# Side-chain swaps in a nanobody against a helix-turn-helix protein

The target was a helix-turn-helix domain-containing protein from Gammaproteobacteria, possibly represented here by just one domain.

Target sequence: IPADPLVGIHEHPAQPWSLESLAARAGMSRSAFARSFHDTVGCTPGQYLQDWRIALVQRGLRQGRPLKQLADEVGYAGEAALSRAFKAQVGHSPRMWRKSSL

Starting nanobody (VHH): QVQLQESGGGLVQPGGSLRLSCAASGDVLDVFLMGWYRQSPGKQRELVATINVGGHTHHVYSVKGRFTISRENAKNAWYLQMNSLKPEDTGVYYCHAKTLDSENSWGQGTQVTVSS

Predicted structure:
């Protein structure tokens, strides 16, 4: 699997990564990168990025950090955008999830 | 550090079923991606299935429809339900975890043998 795109996502989650920019970092065409990533990582690059961002938010919420700060740190346009993505992926709003994980 | 322990392997006839379990301990709240890989003699370790903390799953084509990865957050465990087993599924199955600190952890493996 291409190591540089994963390092980019992990170290710079807030960067507005695209399939094109990740593929360029891997030195591959868009289609070749998408196929290679899916075959070796088990999900699409976009799904991986979203899952990574949400996992970082979950860790931050467990640490008591404010949602607005977390949204900025992982690349969501604001608290509302993060809340929608979080609920869609996790099944609960960030505030409800925090209550159940305390 | 995350430690992983597989269980549930064994000998089974073609068409049979097995359920593999992976129990995680240590820094389990840092686990981001969970998976199963397998390795036949003389071959490289290959992906079988993954599930992440968001609940998104992926199964490689050769097992899709027959194997199902799942997880149980309360027990820090994930599972591979293997149905309709074929001789080509024979191998050592390893559970795998990737953390938010980008560390990879592997179990020691459990043998699955599908033989008539």
């Amino acid at each position: 699997i291409p190591a540089d795109p994963l390092v980019g996502i992990h170290e710079h989650p807030a960067q507005p990564w695209s399939l094109e920019s990740l593929a360029a970092r891997a030195g591959m065409s868009r289609s070749a990168f998408a196929r290679s990533f899916h075959d070796t990582v088990g999900c699409t690059p976009g799904q991986y990025l979203q899952d990574w961002r949400i996992a970082l938010v979950q860790r931050g919420l467990r640490q008591g950090r404010p949602l607005k700060q977390l949204a900025d740190e992982v690349g969501y346009a604001g608290e509302a955008a993060l809340s929608r993505a979080f609920k869609a992926q996790v099944g609960h709003s960030p505030r409800m999830w925090r209550k159940s994980s305390l | 550090q995350v430690q992983l322990q597989e269980s549930g392997g064994g000998l089974v006839q073609p068409g049979g079923s097995l359920r593999l379990s992976c129990a995680a301990s240590g820094d389990v709240l840092d686990v981001f991606l969970m998976g199963w890989y397998r390795q036949s003699p003389g071959k490289q370790r290959e992906l079988v299935a993954t599930i992440n903390v968001g609940g998104h799953t992926h199964h490689v084509y050769s097992v899709k429809g027959r194997f199902t990865i799942s997880r149980e957050n309360a027990k820090n465990a994930w599972y591979l339900q293997m149905n309709s087993l074929k001789p080509e599924d024979t191998g050592v199955y390893y559970c795998h975890a990737k953390t938010l600190d980008s560390e990879n952890s592997w179990g020691q493996g459990t043998q699955v043998t599908v033989s008539s």

The site was mostly helical, with a hydrophobic patch (target Y48, W52, A55 and L56) bordered by acidic D51 and basic R59 and R62, and a short loop at G42 and C43. Both chains are numbered sequentially, without an antibody scheme. All structures and binding effects here are model predictions, and experiments could show otherwise.

## 1. V53→S

Computed binding went up with V53→S in CDR2, making this mutant the best design so far. Valine had only grazed target A55, while serine lightly touched D51 as well. A small polar group may suit the acid's surroundings better, though such faint contacts explain little.

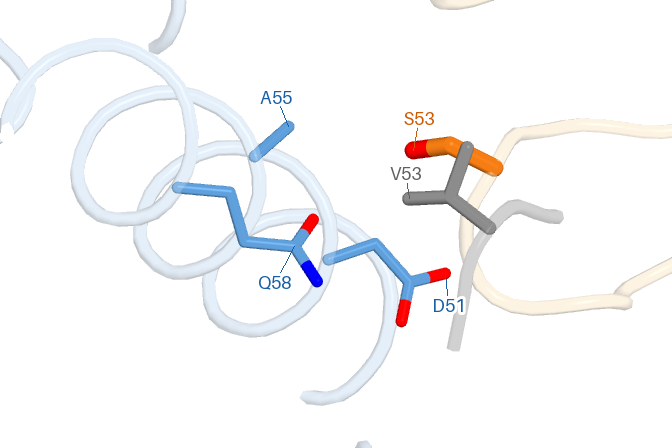
V53→S near target D51, A55 and Q58, with the old side chain gray, the new one orange and target residues blue. Throughout, dashed lines are the polar contacts of just the one model drawn; the description keeps to bonds found in a majority of the models.

## 2. H56→F

The CDR2 swap H56→F was disfavored by the calculation. Histidine had rested against target C43 and Q47 and hydrogen-bonded to D51. Phenylalanine, with no ring nitrogen to donate that bond, merely brushed Q47 and Q89. Binder H58 also lost its hydrogen bond to the target's D39 backbone.

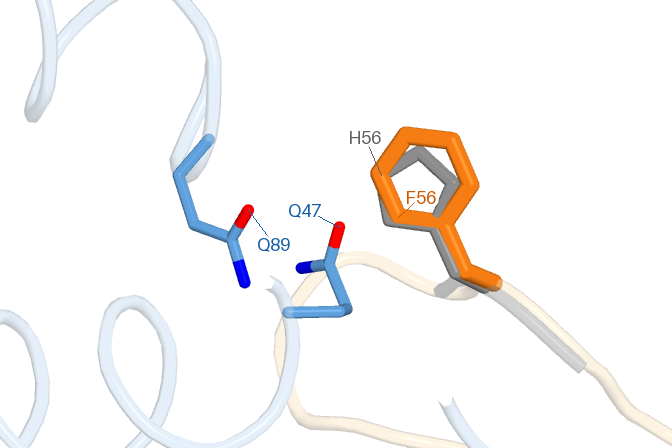
H56→F near target Q47 and Q89, with the old binder laid onto the new pose.

## 3. L100→R

With L100→R in CDR3, the nanobody was predicted to bind much more weakly, and no reliable pose emerged. Leucine had nestled against target W52, A55, L56 and R59. Arginine probably suited this spot poorly, bringing positive charge to a greasy surface beside another arginine.

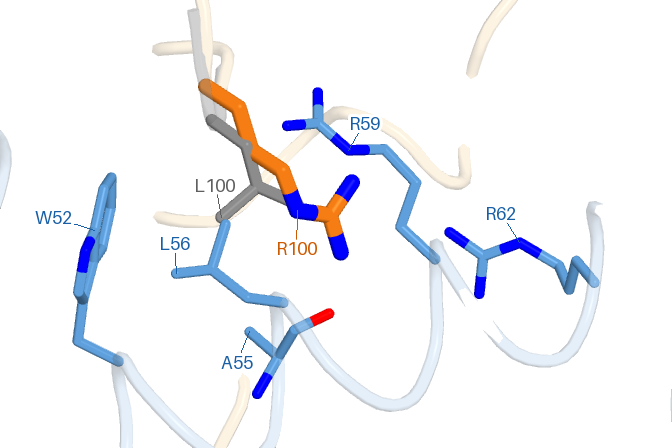
L100→R, laid onto the earlier pose, beside target W52, A55, L56 and R59.

## 4. L100→M

L100→M was computed to be unfavorable. Methionine kept leucine's contacts with target W52, A55, L56 and R59, so no missing partner explained the drop. Its flexible, unbranched chain may have filled the space less snugly.

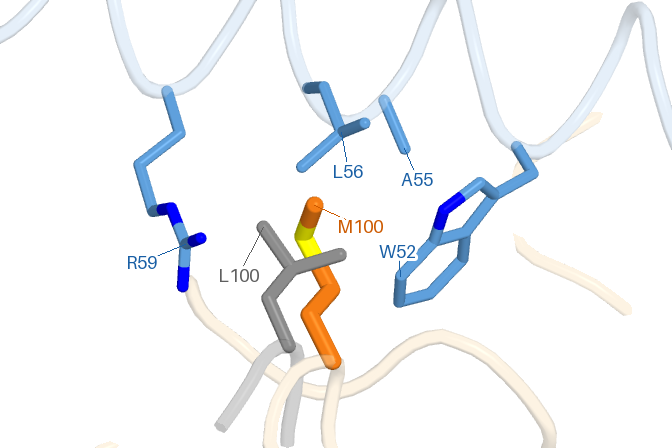
L100→M beside target W52, A55, L56 and R59.

## 5. N52→R

The calculation favored N52→R in CDR2, and the swap was carried forward alongside S53. Asparagine's hydrogen bond to target D51 became a salt bridge, and the longer arginine also lay against Q47.

The pose shifted. Binder D30 gained a salt bridge to target R62, while binder Y37 and T50 hydrogen-bonded to the backbone of target T40 and G42, respectively. Binder H56 gave up its contacts with C43, Q47 and D51. The benefit likely came from both the charge pairing and the new seating.

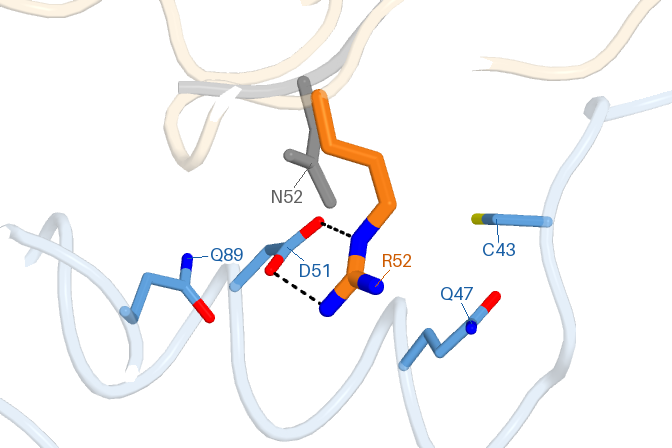
N52→R near target C43, Q47, D51 and Q89, with the old binder laid onto the new pose.

## 6. T50→E, G54→K, L100→I

Together, T50→E, G54→K and L100→I sent computed binding sharply down, leaving the placement uncertain. In CDR2, T50 had bonded to the target's G42 backbone and G54 had skimmed Q89. Both became larger and charged, while isoleucine moved the branch point of the side chain on the hydrophobic patch. Any of these could have been responsible.

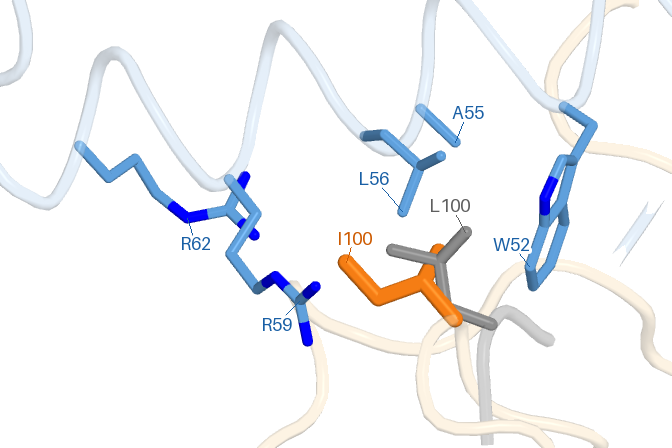
L100→I beside target W52, A55, L56 and R59.

## 7. L100→Y

L100→Y was strongly disfavored by the calculation, which found no dependable pose. Tyrosine's rigid ring and hydroxyl were presumably hard to accommodate where leucine had met target W52, A55 and L56.

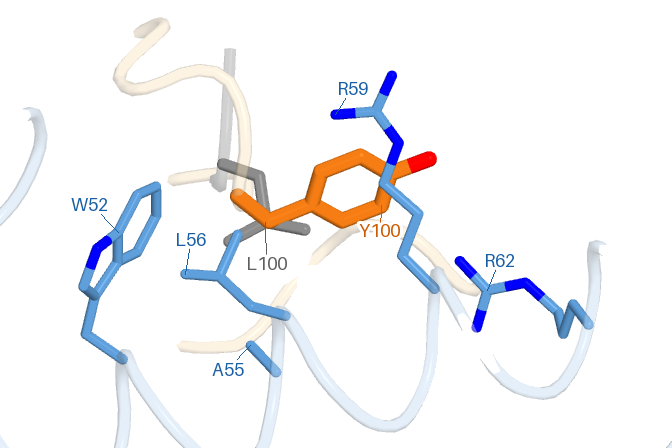
L100→Y beside target W52, A55, L56 and R59.

## 8. L100→D

The L100→D mutant was predicted to bind far more weakly and could not be placed with confidence. Although target R59 offered an opposite charge nearby, a short carboxylate probably could not replace leucine's nonpolar contact with W52 and L56.

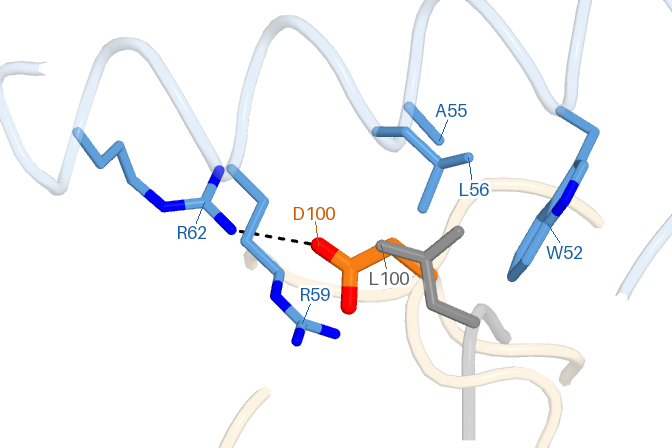
L100→D beside target W52, A55, L56 and R59.

## 9. L29→I, L33→Q, L100→Q

Combining L29→I, L33→Q and L100→Q was computed to be highly unfavorable, with no trustworthy pose. In CDR1, L29 had leaned on target R62, and L33 had lightly touched V41 and C43. A polar amide at binder position 100 was a plausible culprit, given the earlier mutants, but was not tested alone.

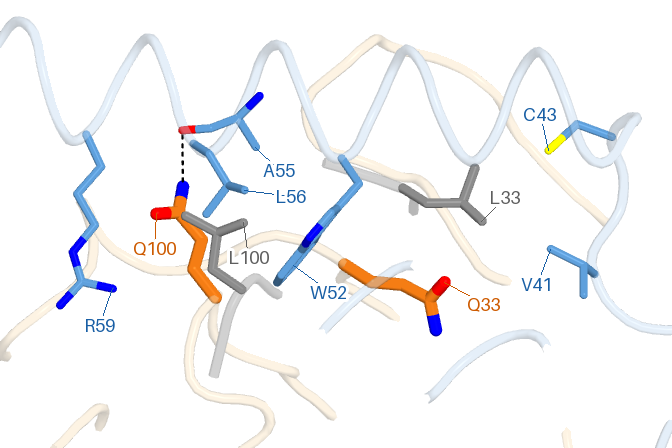
L100→Q and L33→Q, with target V41, C43, W52, A55, L56 and R59.

## 10. V31→I, H58→N, K98→R

The mutant carrying V31→I, H58→N and K98→R was predicted to bind more tightly and became the best design so far. Position 31 in CDR1 had no lasting target contact before or after. In CDR2, N58 only brushed target H38 and G42, where histidine had packed. In CDR3, R98 grazed target L6, V41 and Y48, whereas lysine had rested on Y48. These lighter contacts did not explain the gain, and no single swap could be credited.

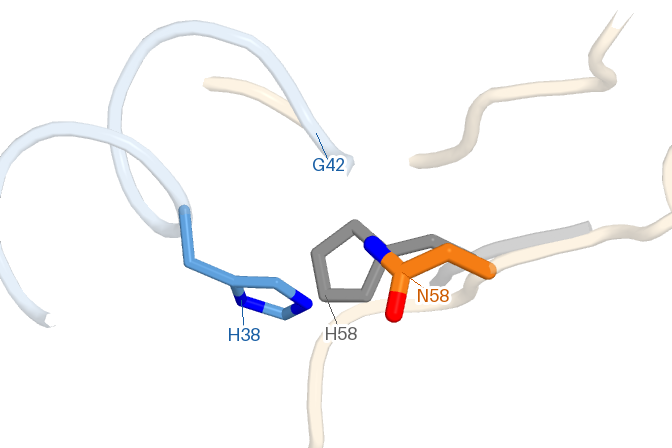
H58→N near target H38 and G42.

## 11. F32→L, D101→I, E103→I

Computed binding went down with F32→L, D101→I and E103→I. In CDR1, leucine kept phenylalanine's contacts with target D51 and W52 but lost Y48 and A55. In CDR3, I101 could not maintain the salt bridge to target R59, while I103 still lay against H10. Binder L33 gained packing on V41, and binder D30's bridge to R59 disappeared. Less coverage of the patch and lost charge pairing may both have mattered.

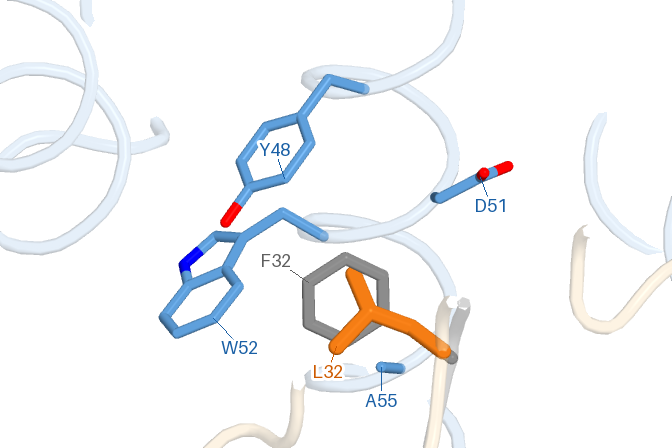
F32→L beside target Y48, D51, W52 and A55.

## 12. F32→Y

F32→Y left computed binding about the same and was not kept. The ring still covered target Y48, W52 and A55, and tyrosine added a hydrogen bond to Y48. Packing on D51 was lost, as was the bridge from binder D30 to target R59, so gains and losses may have cancelled.

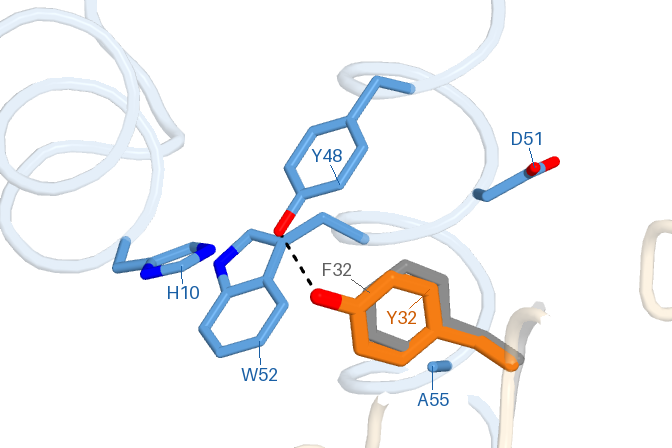
F32→Y beside target H10, Y48, D51, W52 and A55.

## 13. L33→Y, G54→R, E103→K

The calculation disfavored the set L33→Y, G54→R and E103→K. Y33 went beyond leucine's light touch, packing on target V41 and C43 and hydrogen-bonding to the backbone from V41 to C43. R54 bonded to the target's A88 backbone and lay against Q89.

However, K103 lost glutamate's contact with target H10. Binder D30 lost its bridge to R59, T50 its packing on G42, and R52 its hydrogen bond to Q89. The new bonds apparently did not repay the disruption.

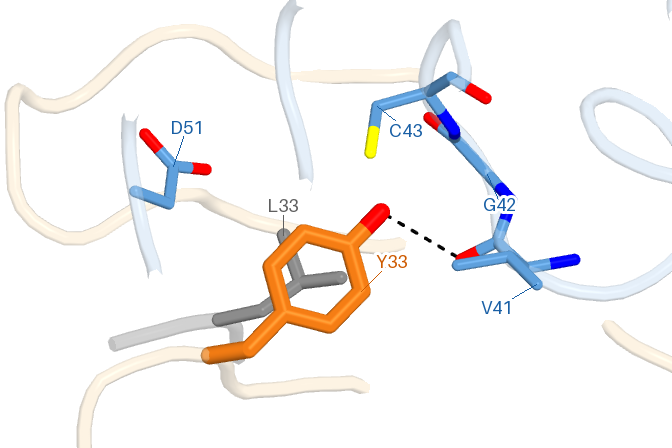
L33→Y beside target V41, G42, C43 and D51.

## 14. D30→Y, L33→W, D101→G

D30→Y, L33→W and D101→G gave a mutant predicted to bind much more weakly. Y30 rested on target R59 in place of salt bridges to R59 and R62, and G101 had no stable contact. W33 packed on target V41 and bonded to its backbone, but binder T50, R52 and E103 each lost an interaction. Removing both acids that faced the target's arginines was a likely cause, though not an isolated one.

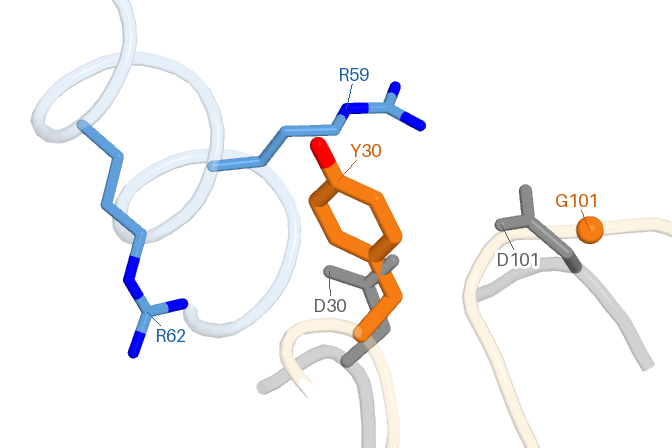
D30→Y and D101→G near target R59 and R62.

## 15. T99→V

The CDR3 swap T99→V was computed to be roughly neutral and was not adopted. Like the similarly shaped threonine, valine only skimmed target W52. Binder D30 lost its bridge to R59, F32 its contact with A55, and E103 its contact with H10, suggesting some tolerance in those interactions.

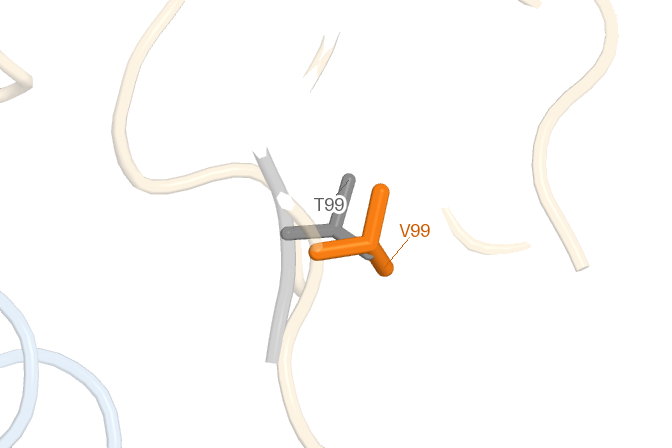
T99→V, with no target residue close enough to be drawn.

## 16. L100→F

Computed binding fell steeply with L100→F. Phenylalanine retained leucine's partners, target W52, A55, L56 and R59, but binder D101 lost its salt bridge to R59 and E103 left H10. Binder R52 gained packing on target D51, and binder S102 a hydrogen bond to H10. The bulkier ring may have fitted only by disturbing the rest of CDR3.

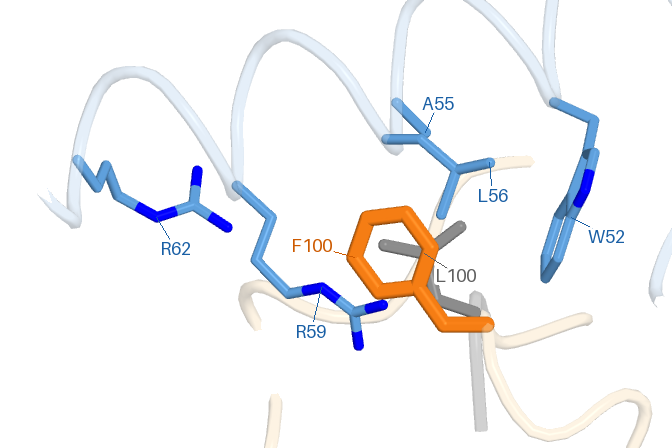
L100→F beside target W52, A55, L56 and R59.

## 17. G54→P, L100→F, D101→E

G54→P, L100→F and D101→E together were strongly disfavored by the calculation. P54 lay against target D51 and I54, where glycine had grazed Q89. F100 stayed on the patch, and E101 preserved the bridge to R59.

The pose moved, giving binder R52 packing on target C43 and D51, and binder H56 a hydrogen bond to D51. Binder D30 lost its bridges to R59 and R62, and Y37 its bond to the T40 backbone. Since L100→F was very costly alone, it probably contributed here.

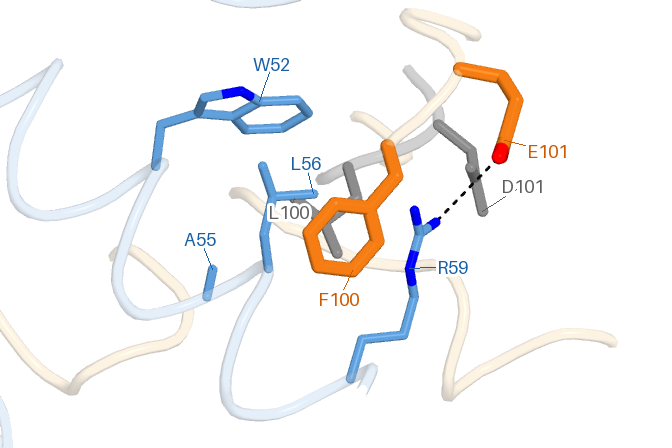
L100→F and D101→E beside target W52, A55, L56 and R59.

## The final design and what this target wants

The best design overall was mutant 10, carrying V31→I, N52→R, V53→S, H58→N and K98→R. It was predicted to bind far more tightly than the starting nanobody, with a confidently modelled interface.

Final sequence: QVQLQESGGGLVQPGGSLRLSCAASGDVLDIFLMGWYRQSPGKQRELVATIRSGGHTNHVYSVKGRFTISRENAKNAWYLQMNSLKPEDTGVYYCHARTLDSENSWGQGTQVTVSS

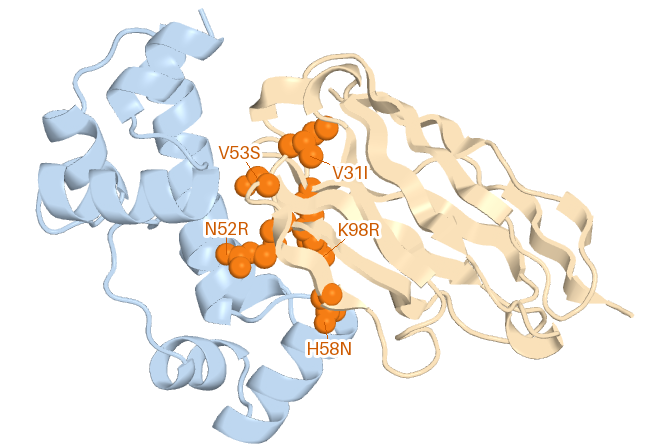
The final complex, with the target pale blue, the binder pale orange and side chains that differ from the start as orange spheres.

The predictions favored a hydrophobic center with matched charges around it. Binder position 100 needed leucine's size and shape against target W52, A55, L56 and R59. An aromatic ring at binder position 32, phenylalanine or tyrosine, suited the neighboring surface around Y48 and W52.

Around that center, the calculations preferred arginine at binder position 52, facing target D51, and serine at 53, which hydrogen-bonded to Q89 in the final model. They also supported keeping binder D30 and D101 opposite target R59 and R62, although these acids were changed only in combinations and D30's bridge to R59 could be lost at little cost. Binder T50 and framework Y37 held the target backbone at G42 and T40, while L29 and E103 rested on R62 and H10.

The predictions argued most strongly against charged or aromatic side chains at binder position 100, where even methionine fell short. They also discouraged phenylalanine at binder position 56, at least in the early pose, and combinations that removed the acids or added bulk at binder positions 33 and 54 at the expense of existing contacts.